Target, an EthD domain-containing bacterial protein: MQSGVIVLYNQPKDTAAFEQYYAEKHVPLFASHAQEIGVTRVELVKFAATIDGQRPTLYRMADLRWESRAALERGIATPGFKAVAADLANFATGGVTVLIGGKTN
Binder, the starting nanobody: QVQLVESGGGLVQAGGSLRLSCAASGFTVSDNNMHWYRQAPGKEREWVAAIYKTDDETHYADSVKGRFTISRDNAKNTVYLQMNSLKPEDTAVYYCNVFVRVTADFFELYWGQGTQVTVSS

A model of the two together, with the target as the first chain:
């Protein structure tokens, strides 16, 4: 019953620029801080379409997991997490939503 | 599949030395930041040392600085923790871990099984 953070990216102005920065800068930055942050799993998703075949308003998602809510709360308070969060402004041109969640029960 | 196997633990007198090994498979040690942690009975797991893929930069917890040295042998895909001037408070199970990109879109933290270090006074 893990706790997690969901990062939702809106469609950026330039998808090629987003993908280049994401792959070359943002993901490596996050990976370099992962042990400090305490995250145990990360899944990256790129959305293809809405269920009815349209271009989605959301572009990408990252699903970050911790072993507990307490570990998550410690992790998001770290300098590493703050550095990763600050980096979003360098490429997330369509905006980004960051949500805390977890399994119910 | 990713696997980490620690070895080299044992019983040692205070002031003695041990070298721990962390043999890795399923990923390349030189491409990843490698860490050692330890956990004493009844305590939370604590960070000990790290070696980063970039420039083999090393970092240590204050409690072990000057006594412990982390290193790696890329040909053997193995990370080491040289522990000198051991103290009873160094008694713990020692773990290595790695945060590995398993596929293009999936990352996971892996732990070894741990190796027991016991330092008698």
């Amino acid at each position: 019953m893990q706790s997690g953070v969901i990062v939702l990216y809106n469609q950026p102005k330039d998808t090629a620029a987003f993908e280049q920065y994401y792959a070359e800068k943002h993901v490596p930055l996050f990976a370099s801080h992962a042990q400090e942050i305490g995250v145990t799993r990360v899944e990256l998703v790129k959305f293809a379409a809405t269920i009815d075949g349209q271009r989605p308003t959301l572009y990408r998602m990252a699903d970050l997991r911790w072993e507990s809510r307490a570990a998550l709360e410690r992790g998001i308070a770290t300098p590493g997490f703050k550095a990763v969060a600050a980096d979003l402004a360098n490429f997330a041109t369509g905006g980004v939503t960051v949500l805390i969640g977890g399994k119910t029960n | 599949q990713v696997q980490l196997v620690e070895s080299g633990g044992g019983l040692v007198q205070a002031g003695g030395s041990l070298r721990l090994s962390c043999a890795a498979s399923g990923f390349t040690v030189s491409d990843n930041n490698m860490h050692w942690y330890r956990q004493a009975p009844g305590k939370e797991r604590e960070w000990v040392a790290a070696i980063y893929k970039t420039d083999d930069e090393t970092h240590y917890a204050d409690s072990v600085k000057g006594r412990f040295t982390i290193s790696r042998d890329n040909a053997k895909n193995t990370v080491y923790l040289q522990m000198n001037s051991l103290k009873p408070e160094d008694t713990a199970v020692y773990y290595c871990n790695v945060f590995v990109r398993v596929t293009a879109d999936f990352f996971e933290l892996y732990w070894g099984q741990g190796t027991q270090v016991t330092v008698s006074s």

Residues are numbered sequentially along each chain as shown. All structures and binding outcomes here are computed estimates, and only experiments could confirm them.

The site on the target joins two surfaces. Helical residues Val27, Phe30, Ala31, Ser32, Ala34 and Gln35 form a largely nonpolar patch. Beside it, after Val39 in a loop, runs the strand Thr40, Arg41, Val42, Glu43 and Leu44, which adds a positive and a negative charge.

The binder meets this site mainly through CDR3. The backbones of its Asp105, Phe107 and Leu109 hydrogen-bond with the backbones of target Leu44, Val42 and Thr40. Binder Phe99 fills the nonpolar patch, Phe106 lies against Arg41 and Glu43, and Glu108 forms a salt bridge with Arg41. From CDR1, His35 contacts Gln35. This design is the first parent.

## Mutant 1: R101E/D105L

R101E/D105L is a far poorer predicted binder than the parent, which is kept. In the parent, Arg101 lies at the edge of the interface, near target Val27 and Leu44, while Asp105 contacts Leu44 and hydrogen-bonds with it through the backbone. The mutant has no reliable predicted placement, so its new contacts cannot be read. One change reverses a charge and the other removes one; either might be responsible.

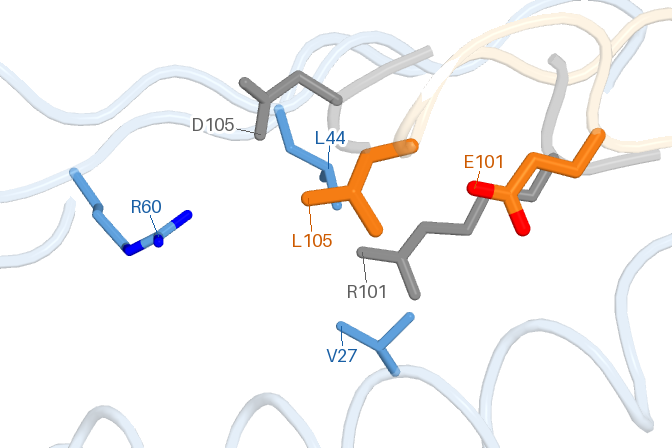
Close-up of R101E/D105L with target Val27, Leu44 and Arg60; the old side chains are gray, the new ones orange and the target's residues blue. The close-ups each come from a single predicted structure, whose polar contacts are dashed; the text follows the consensus of the predictions, so the two can differ.

## Mutant 2: D105T/E108M

D105T/E108M is also a far poorer predicted binder, and the parent stands. Asp105 again loses its modelled place beside target Leu44, and Glu108 loses its salt bridge with target Arg41. Met is uncharged and cannot replace that salt bridge, a likely part of the cost, though D105T may contribute too.

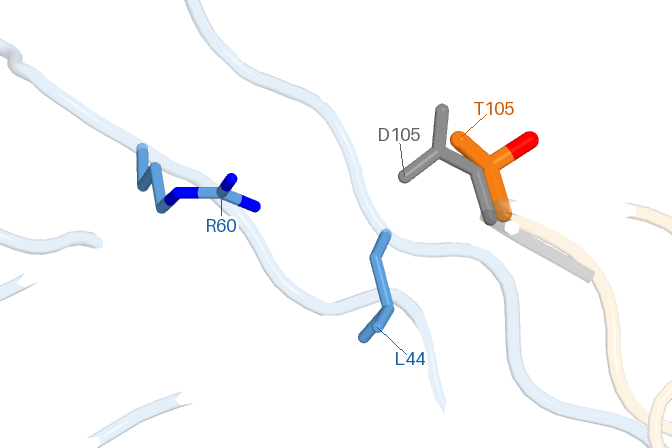
Close-up of D105T with target Leu44 and Arg60.

## Mutant 3: F106L/F107M

F106L/F107M is a better predicted binder and becomes the new parent. Leu106 still rests against target Arg41 but gives up Glu43. Met107 keeps Val27, Val42 and the backbone hydrogen bond with Val42, but gives up Leu44. Both changes exchange an aromatic side chain for a flexible nonpolar one, so the character of the surface survives. The contact list, slightly shorter than before, does not explain the gain, and the pair cannot be separated.

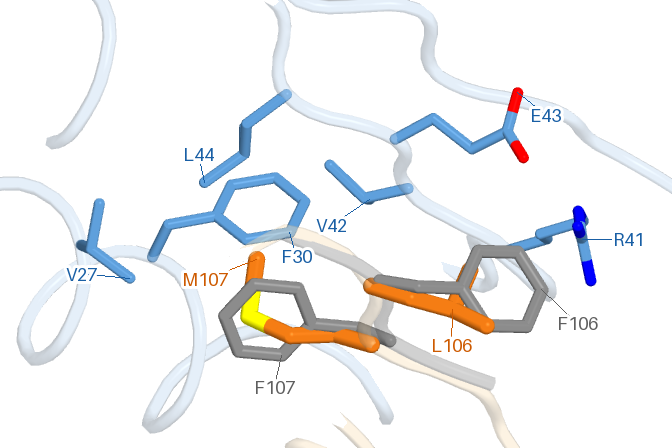
Close-up of F106L/F107M with target Val27, Phe30, Arg41, Val42, Glu43 and Leu44.

## Mutant 4: E108Q/L109F

E108Q/L109F turns out a far poorer predicted binder, so the parent carries on. Glu108 holds target Arg41 by a salt bridge; Leu109 touches Gln35 and Thr40 and shares a backbone hydrogen bond with Thr40. Gln is close to Glu in size but has no charge, which probably weakens the hold on Arg41. Whether the bulkier Phe109 does further harm is unresolved.

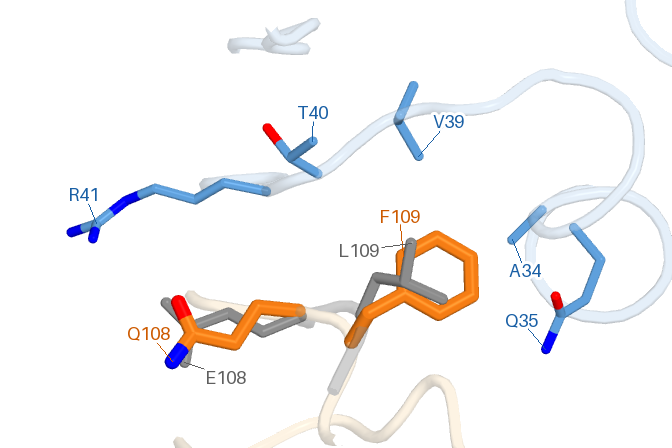
Close-up of E108Q/L109F with target Ala34, Gln35, Val39, Thr40 and Arg41.

## Mutant 5: H35T/N97H

H35T/N97H is a far poorer predicted binder than the parent, which remains in place. Both positions face target Gln35: His35 lies against it, and Asn97 only grazes it. Thr is much smaller than His and may leave Gln35 poorly covered, while N97H puts a larger ring nearby. The model finds no dependable arrangement for the pair, and neither change is tested alone.

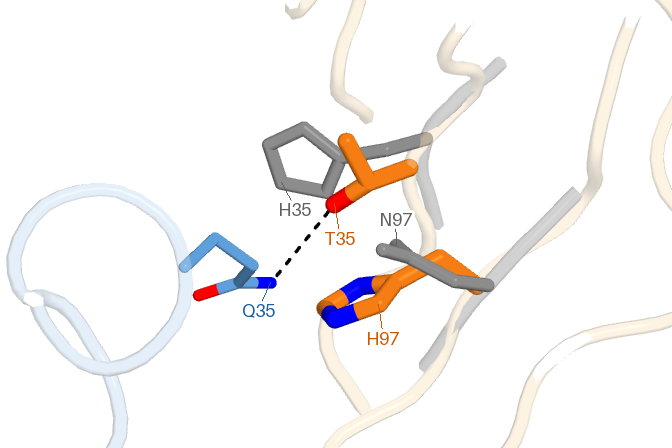
Close-up of H35T/N97H with target Gln35.

## Mutant 6: F99L/L109P

With F99L/L109P, the result is a far poorer predicted binder; the parent is retained. Phe99 is the main nonpolar anchor, reaching target Phe30, Ala31, Ala34, Val39 and Val42. Leu is nonpolar too, but smaller and not aromatic, so it may fill this patch less well. Pro109 is a second suspect, because proline lacks the backbone N–H that other residues can use in hydrogen bonding.

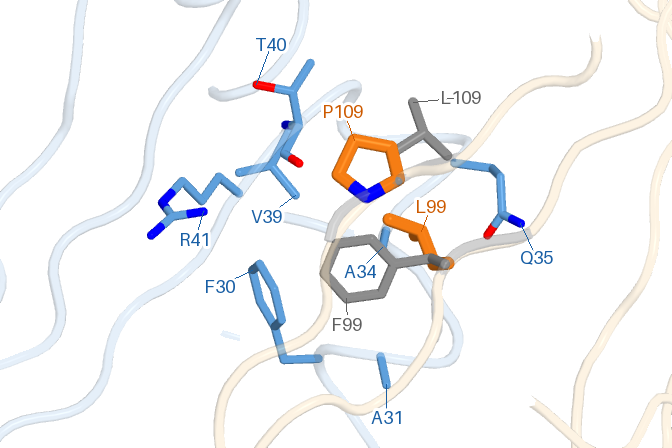
Close-up of F99L/L109P, laid onto the parent's pose, with target Phe30, Ala31, Ala34, Gln35, Val39, Thr40 and Arg41.

## Mutant 7: N97R/L106F

N97R/L106F is a far poorer predicted binder, and the parent does not change. L106F restores the residue of the starting design, where Phe106 sat acceptably against target Arg41 and Glu43. Suspicion therefore falls on N97R, which brings a large, charged side chain close to Gln35. This is only an inference, since Phe106 has not been tried alone beside Met107.

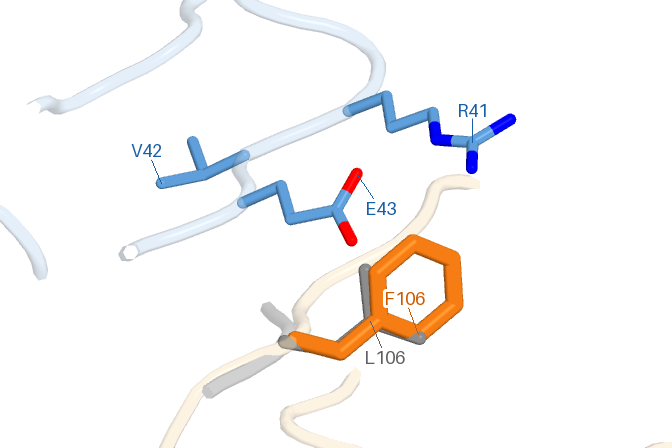
Close-up of L106F with target Arg41, Val42 and Glu43.

## Mutant 8: D105F/L109N

D105F/L109N is a far poorer predicted binder, leaving the parent as it was. The two positions carry backbone hydrogen bonds to target Leu44 and Thr40, and neither bond can be relied on in the mutant's model. Phe is far larger and less polar than Asp, so it may not fit beside Leu44. L109N also swaps a nonpolar side chain for a polar one, and the two effects are not separated.

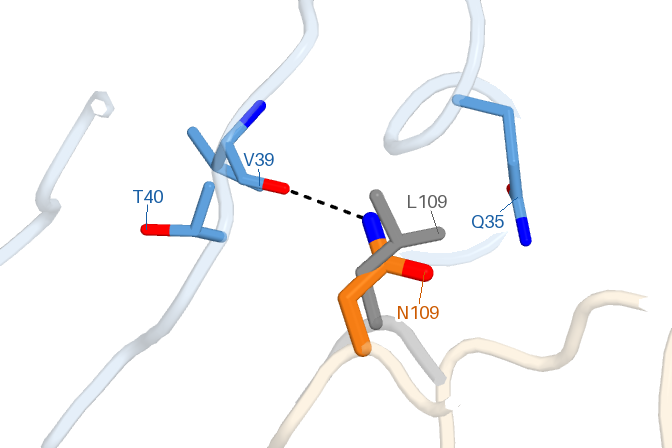
Close-up of L109N with target Gln35, Val39 and Thr40.

## Mutant 9: A104G/D105E

A104G/D105E is a far poorer predicted binder, so the parent is kept. Ala104 makes only slight contact with target Leu44, whereas Asp105 has the backbone hydrogen bond there. Glu preserves the negative charge but is longer, which suggests that charge alone does not satisfy position 105. Gly104 could also matter, as glycine makes a backbone more flexible.

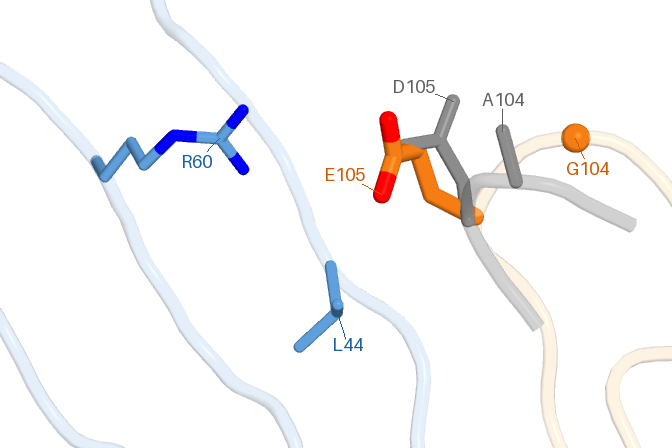
Close-up of A104G/D105E with target Leu44 and Arg60.

## Mutant 10: L106S/L109D

L106S/L109D gives a far poorer predicted binder, and the parent holds its place. Leu106 covers part of target Arg41; Leu109 touches Gln35 and Thr40. Ser is small and polar, so it probably covers Arg41 less well, and Asp109 introduces a charge beside two uncharged residues. The double change does not show which matters more.

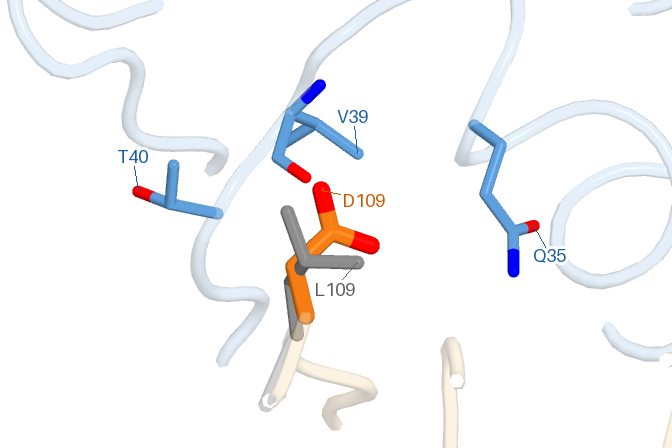
Close-up of L109D, laid onto the parent's pose, with target Gln35, Val39 and Thr40.

## Mutant 11: F99M/E108M

F99M/E108M is a far poorer predicted binder than the parent, which continues. It alters the nonpolar anchor at 99 and the charged partner of target Arg41 at 108 together. Met99 is nonpolar but lacks an aromatic ring, and Met108 has no charge to offer Arg41. Either loss could plausibly upset the modelled interface.

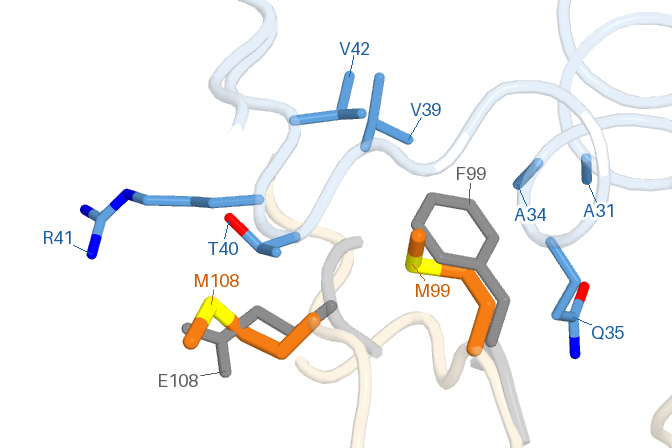
Close-up of F99M/E108M with target Ala31, Ala34, Gln35, Val39, Thr40, Arg41 and Val42.

## Mutant 12: L106Y/L109F

L106Y/L109F proves a far poorer predicted binder, and the parent is unchanged. Leu106 lies on target Arg41, and Leu109 on Gln35 and Thr40. An aromatic residue at 106 was workable in the starting design, so the size of Phe109 is the likelier problem. Tyr106 is not cleared, however, because its hydroxyl makes it more polar than Phe.

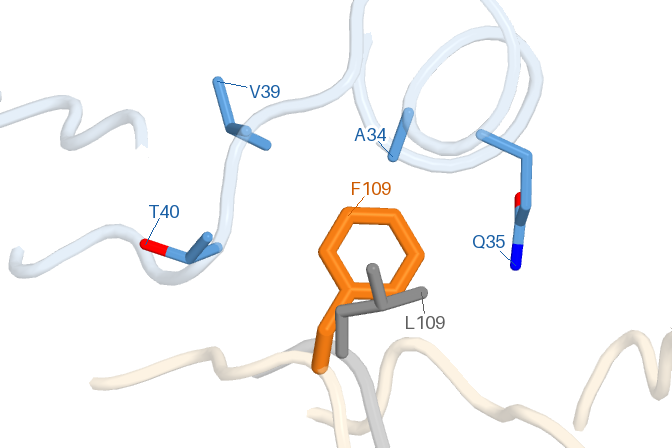
Close-up of L109F with target Ala34, Gln35, Val39 and Thr40.

## Mutant 13: F99N/M107T

F99N/M107T is a far poorer predicted binder, and the parent survives. Phe99 and Met107 both serve the nonpolar part of the site, Phe99 across Phe30, Ala31, Ala34, Val39 and Val42, and Met107 on Val27 and Val42. Asn and Thr are smaller and more polar, a poor match for such a surface. The pair does not reveal which loss weighs more.

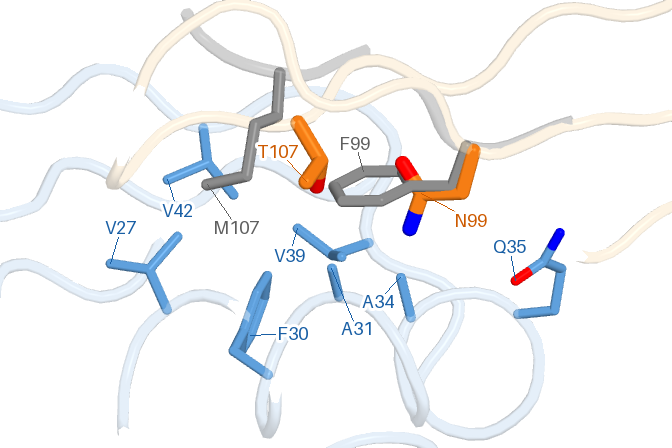
Close-up of F99N/M107T, laid onto the parent's pose, with target Val27, Phe30, Ala31, Ala34, Gln35, Val39 and Val42.

## Mutant 14: N97V/L109T

N97V/L109T is a poorer predicted binder, so the parent stays, but here the interface can still be modelled. Thr109 keeps the backbone hydrogen bond and contact with target Thr40, and its side chain gains a hydrogen bond to the backbone of Val39. It gives up Gln35, which binder Tyr37 now touches. Val97 grazes Gln35 much as Asn97 did, but cannot hydrogen-bond through its side chain, a possible drawback.

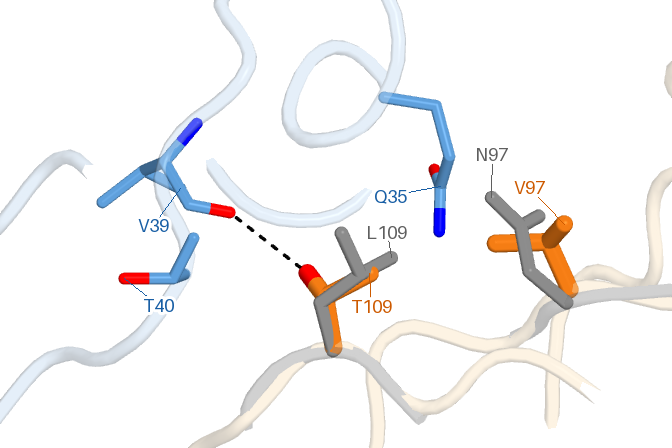
Close-up of N97V/L109T with target Gln35, Val39 and Thr40.

## Mutant 15: V102L/L109T

V102L/L109T is a better predicted binder and replaces the parent. Thr109 makes the same contacts as in the previous mutant, including the side-chain hydrogen bond to the backbone of target Val39. Residue 102 has no lasting contact with the target as either Val or Leu. The new hydrogen bond may help, but V102L could contribute in a way the contacts do not show. That Thr109 does well here casts some doubt on N97V.

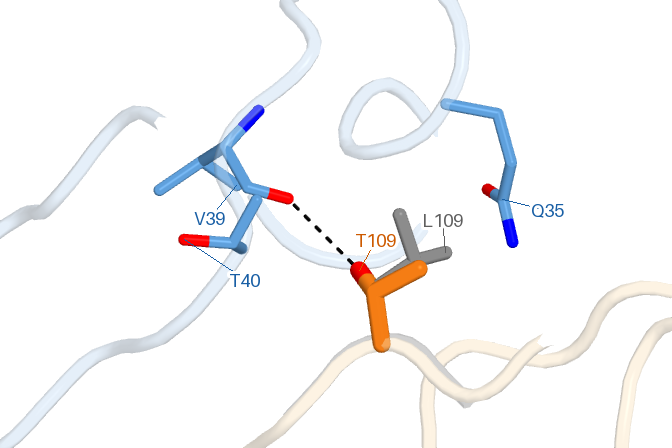
Close-up of L109T with target Gln35, Val39 and Thr40.

## Mutant 16: V98H/D105V

V98H/D105V is a far poorer predicted binder, and the parent is retained. Val98 only brushes target Gln35, while Asp105 contacts Leu44 and shares its backbone hydrogen bond. Val105 is nonpolar, unlike Asp, which may disfavor it. His98 is larger and more polar than Val, so it cannot be excluded as a cause.

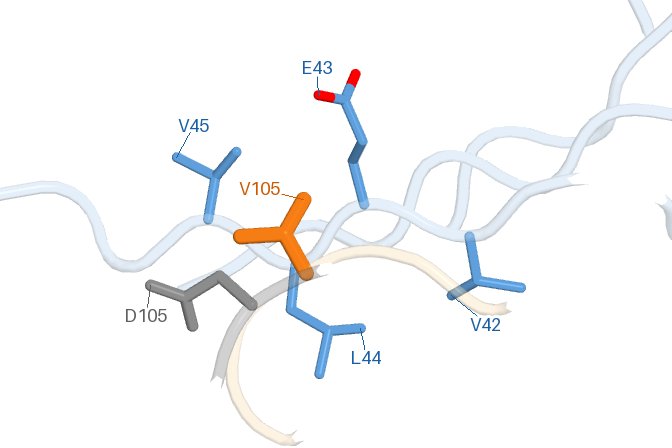
Close-up of D105V, laid onto the parent's pose, with target Val42, Glu43, Leu44 and Val45.

## Mutant 17: Y52K/T58I

Y52K/T58I is a better predicted binder and becomes the parent. Both positions are in CDR2, away from the main contacts. Tyr52 has no stable contact with the target, and Lys52 gains only a marginal one with Ser32; residue 58 has none before or after. The contacts therefore leave the improvement unexplained, and credit cannot be divided between the two.

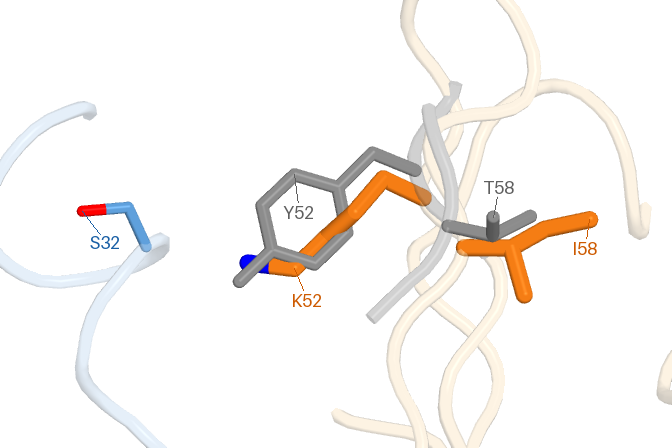
Close-up of Y52K/T58I with target Ser32.

## Mutant 18: N33Q/F99Y

N33Q/F99Y is a far poorer predicted binder, and the parent remains. Phe99 now covers target Ala31, Ala34, Val39 and Val42, while Asn33 sits at the margin near Gln35. Tyr keeps the aromatic ring but adds a polar hydroxyl, which may be unwelcome against nonpolar residues. The longer Gln33 might also disturb the fit.

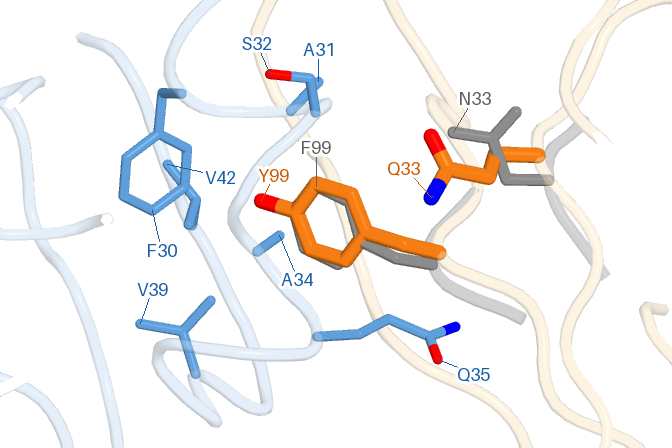
Close-up of N33Q/F99Y with target Phe30, Ala31, Ser32, Ala34, Gln35, Val39 and Val42.

## Mutant 19: F99W/D105N

F99W/D105N is a poorer predicted binder than the parent, though its interface is still modelled. Trp99 reaches target Phe30, Ala31, Ala34 and Val39 but loses Val42. Asn105 retains both the contact and the backbone hydrogen bond with Leu44. The larger Trp may suit the patch less well than Phe, but the lost negative charge at 105 could also count.

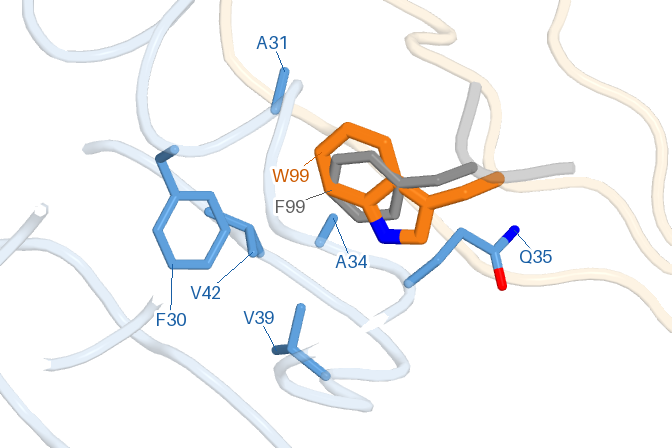
Close-up of F99W with target Phe30, Ala31, Ala34, Gln35, Val39 and Val42.

## The best design

The parent from mutant 17 is the overall best, a far better predicted binder than the starting design. It carries F106L/F107M, V102L/L109T and Y52K/T58I.

Best design: QVQLVESGGGLVQAGGSLRLSCAASGFTVSDNNMHWYRQAPGKEREWVAAIKKTDDEIHYADSVKGRFTISRDNAKNTVYLQMNSLKPEDTAVYYCNVFVRLTADLMETYWGQGTQVTVSS

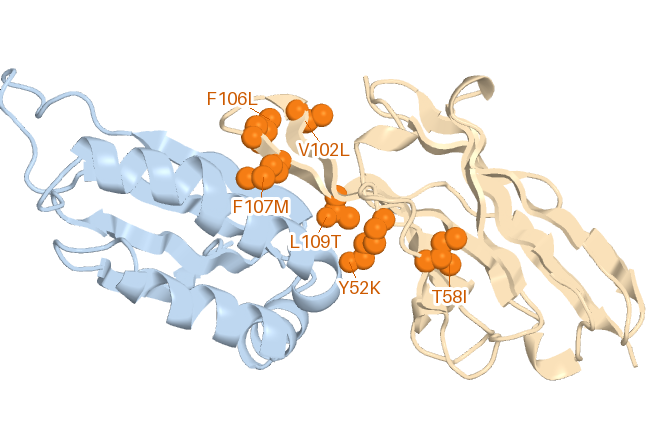
The whole final complex, with the target pale blue, the binder pale orange and the side chains that differ from the start shown as orange spheres.

## What this target wants from a binder

The predictions favor a CDR3 that lies along the target strand, with backbone hydrogen bonds from binder residues 105, 107 and 109 to Leu44, Val42 and Thr40.

At 99, they favor Phe against the nonpolar patch. Leu, Met, Asn, Tyr and Trp all appear in poorer mutants, always with a second change. At 108, Glu is the choice for Arg41; uncharged Gln and Met appear only in far poorer ones. At 105, Asp is best supported. Asn keeps the contacts, whereas Leu, Thr, Phe, Glu and Val come with loss of a reliable model.

Flexible nonpolar side chains suit 106 and 107, where Leu and Met arrive together in a better design. At 109, Thr can add a hydrogen bond to Val39; Leu is workable, while Phe, Pro, Asn and Asp are best avoided. Near Gln35, His35 and Asn97 are the safer choices, and in the final model both hydrogen-bond to it.

Lys52, Ile58 and Leu102 accompany gains that the contacts do not explain, so they are worth keeping but not worth treating as rules. Since every mutant here carries two changes, testing single changes would be the clearest next step.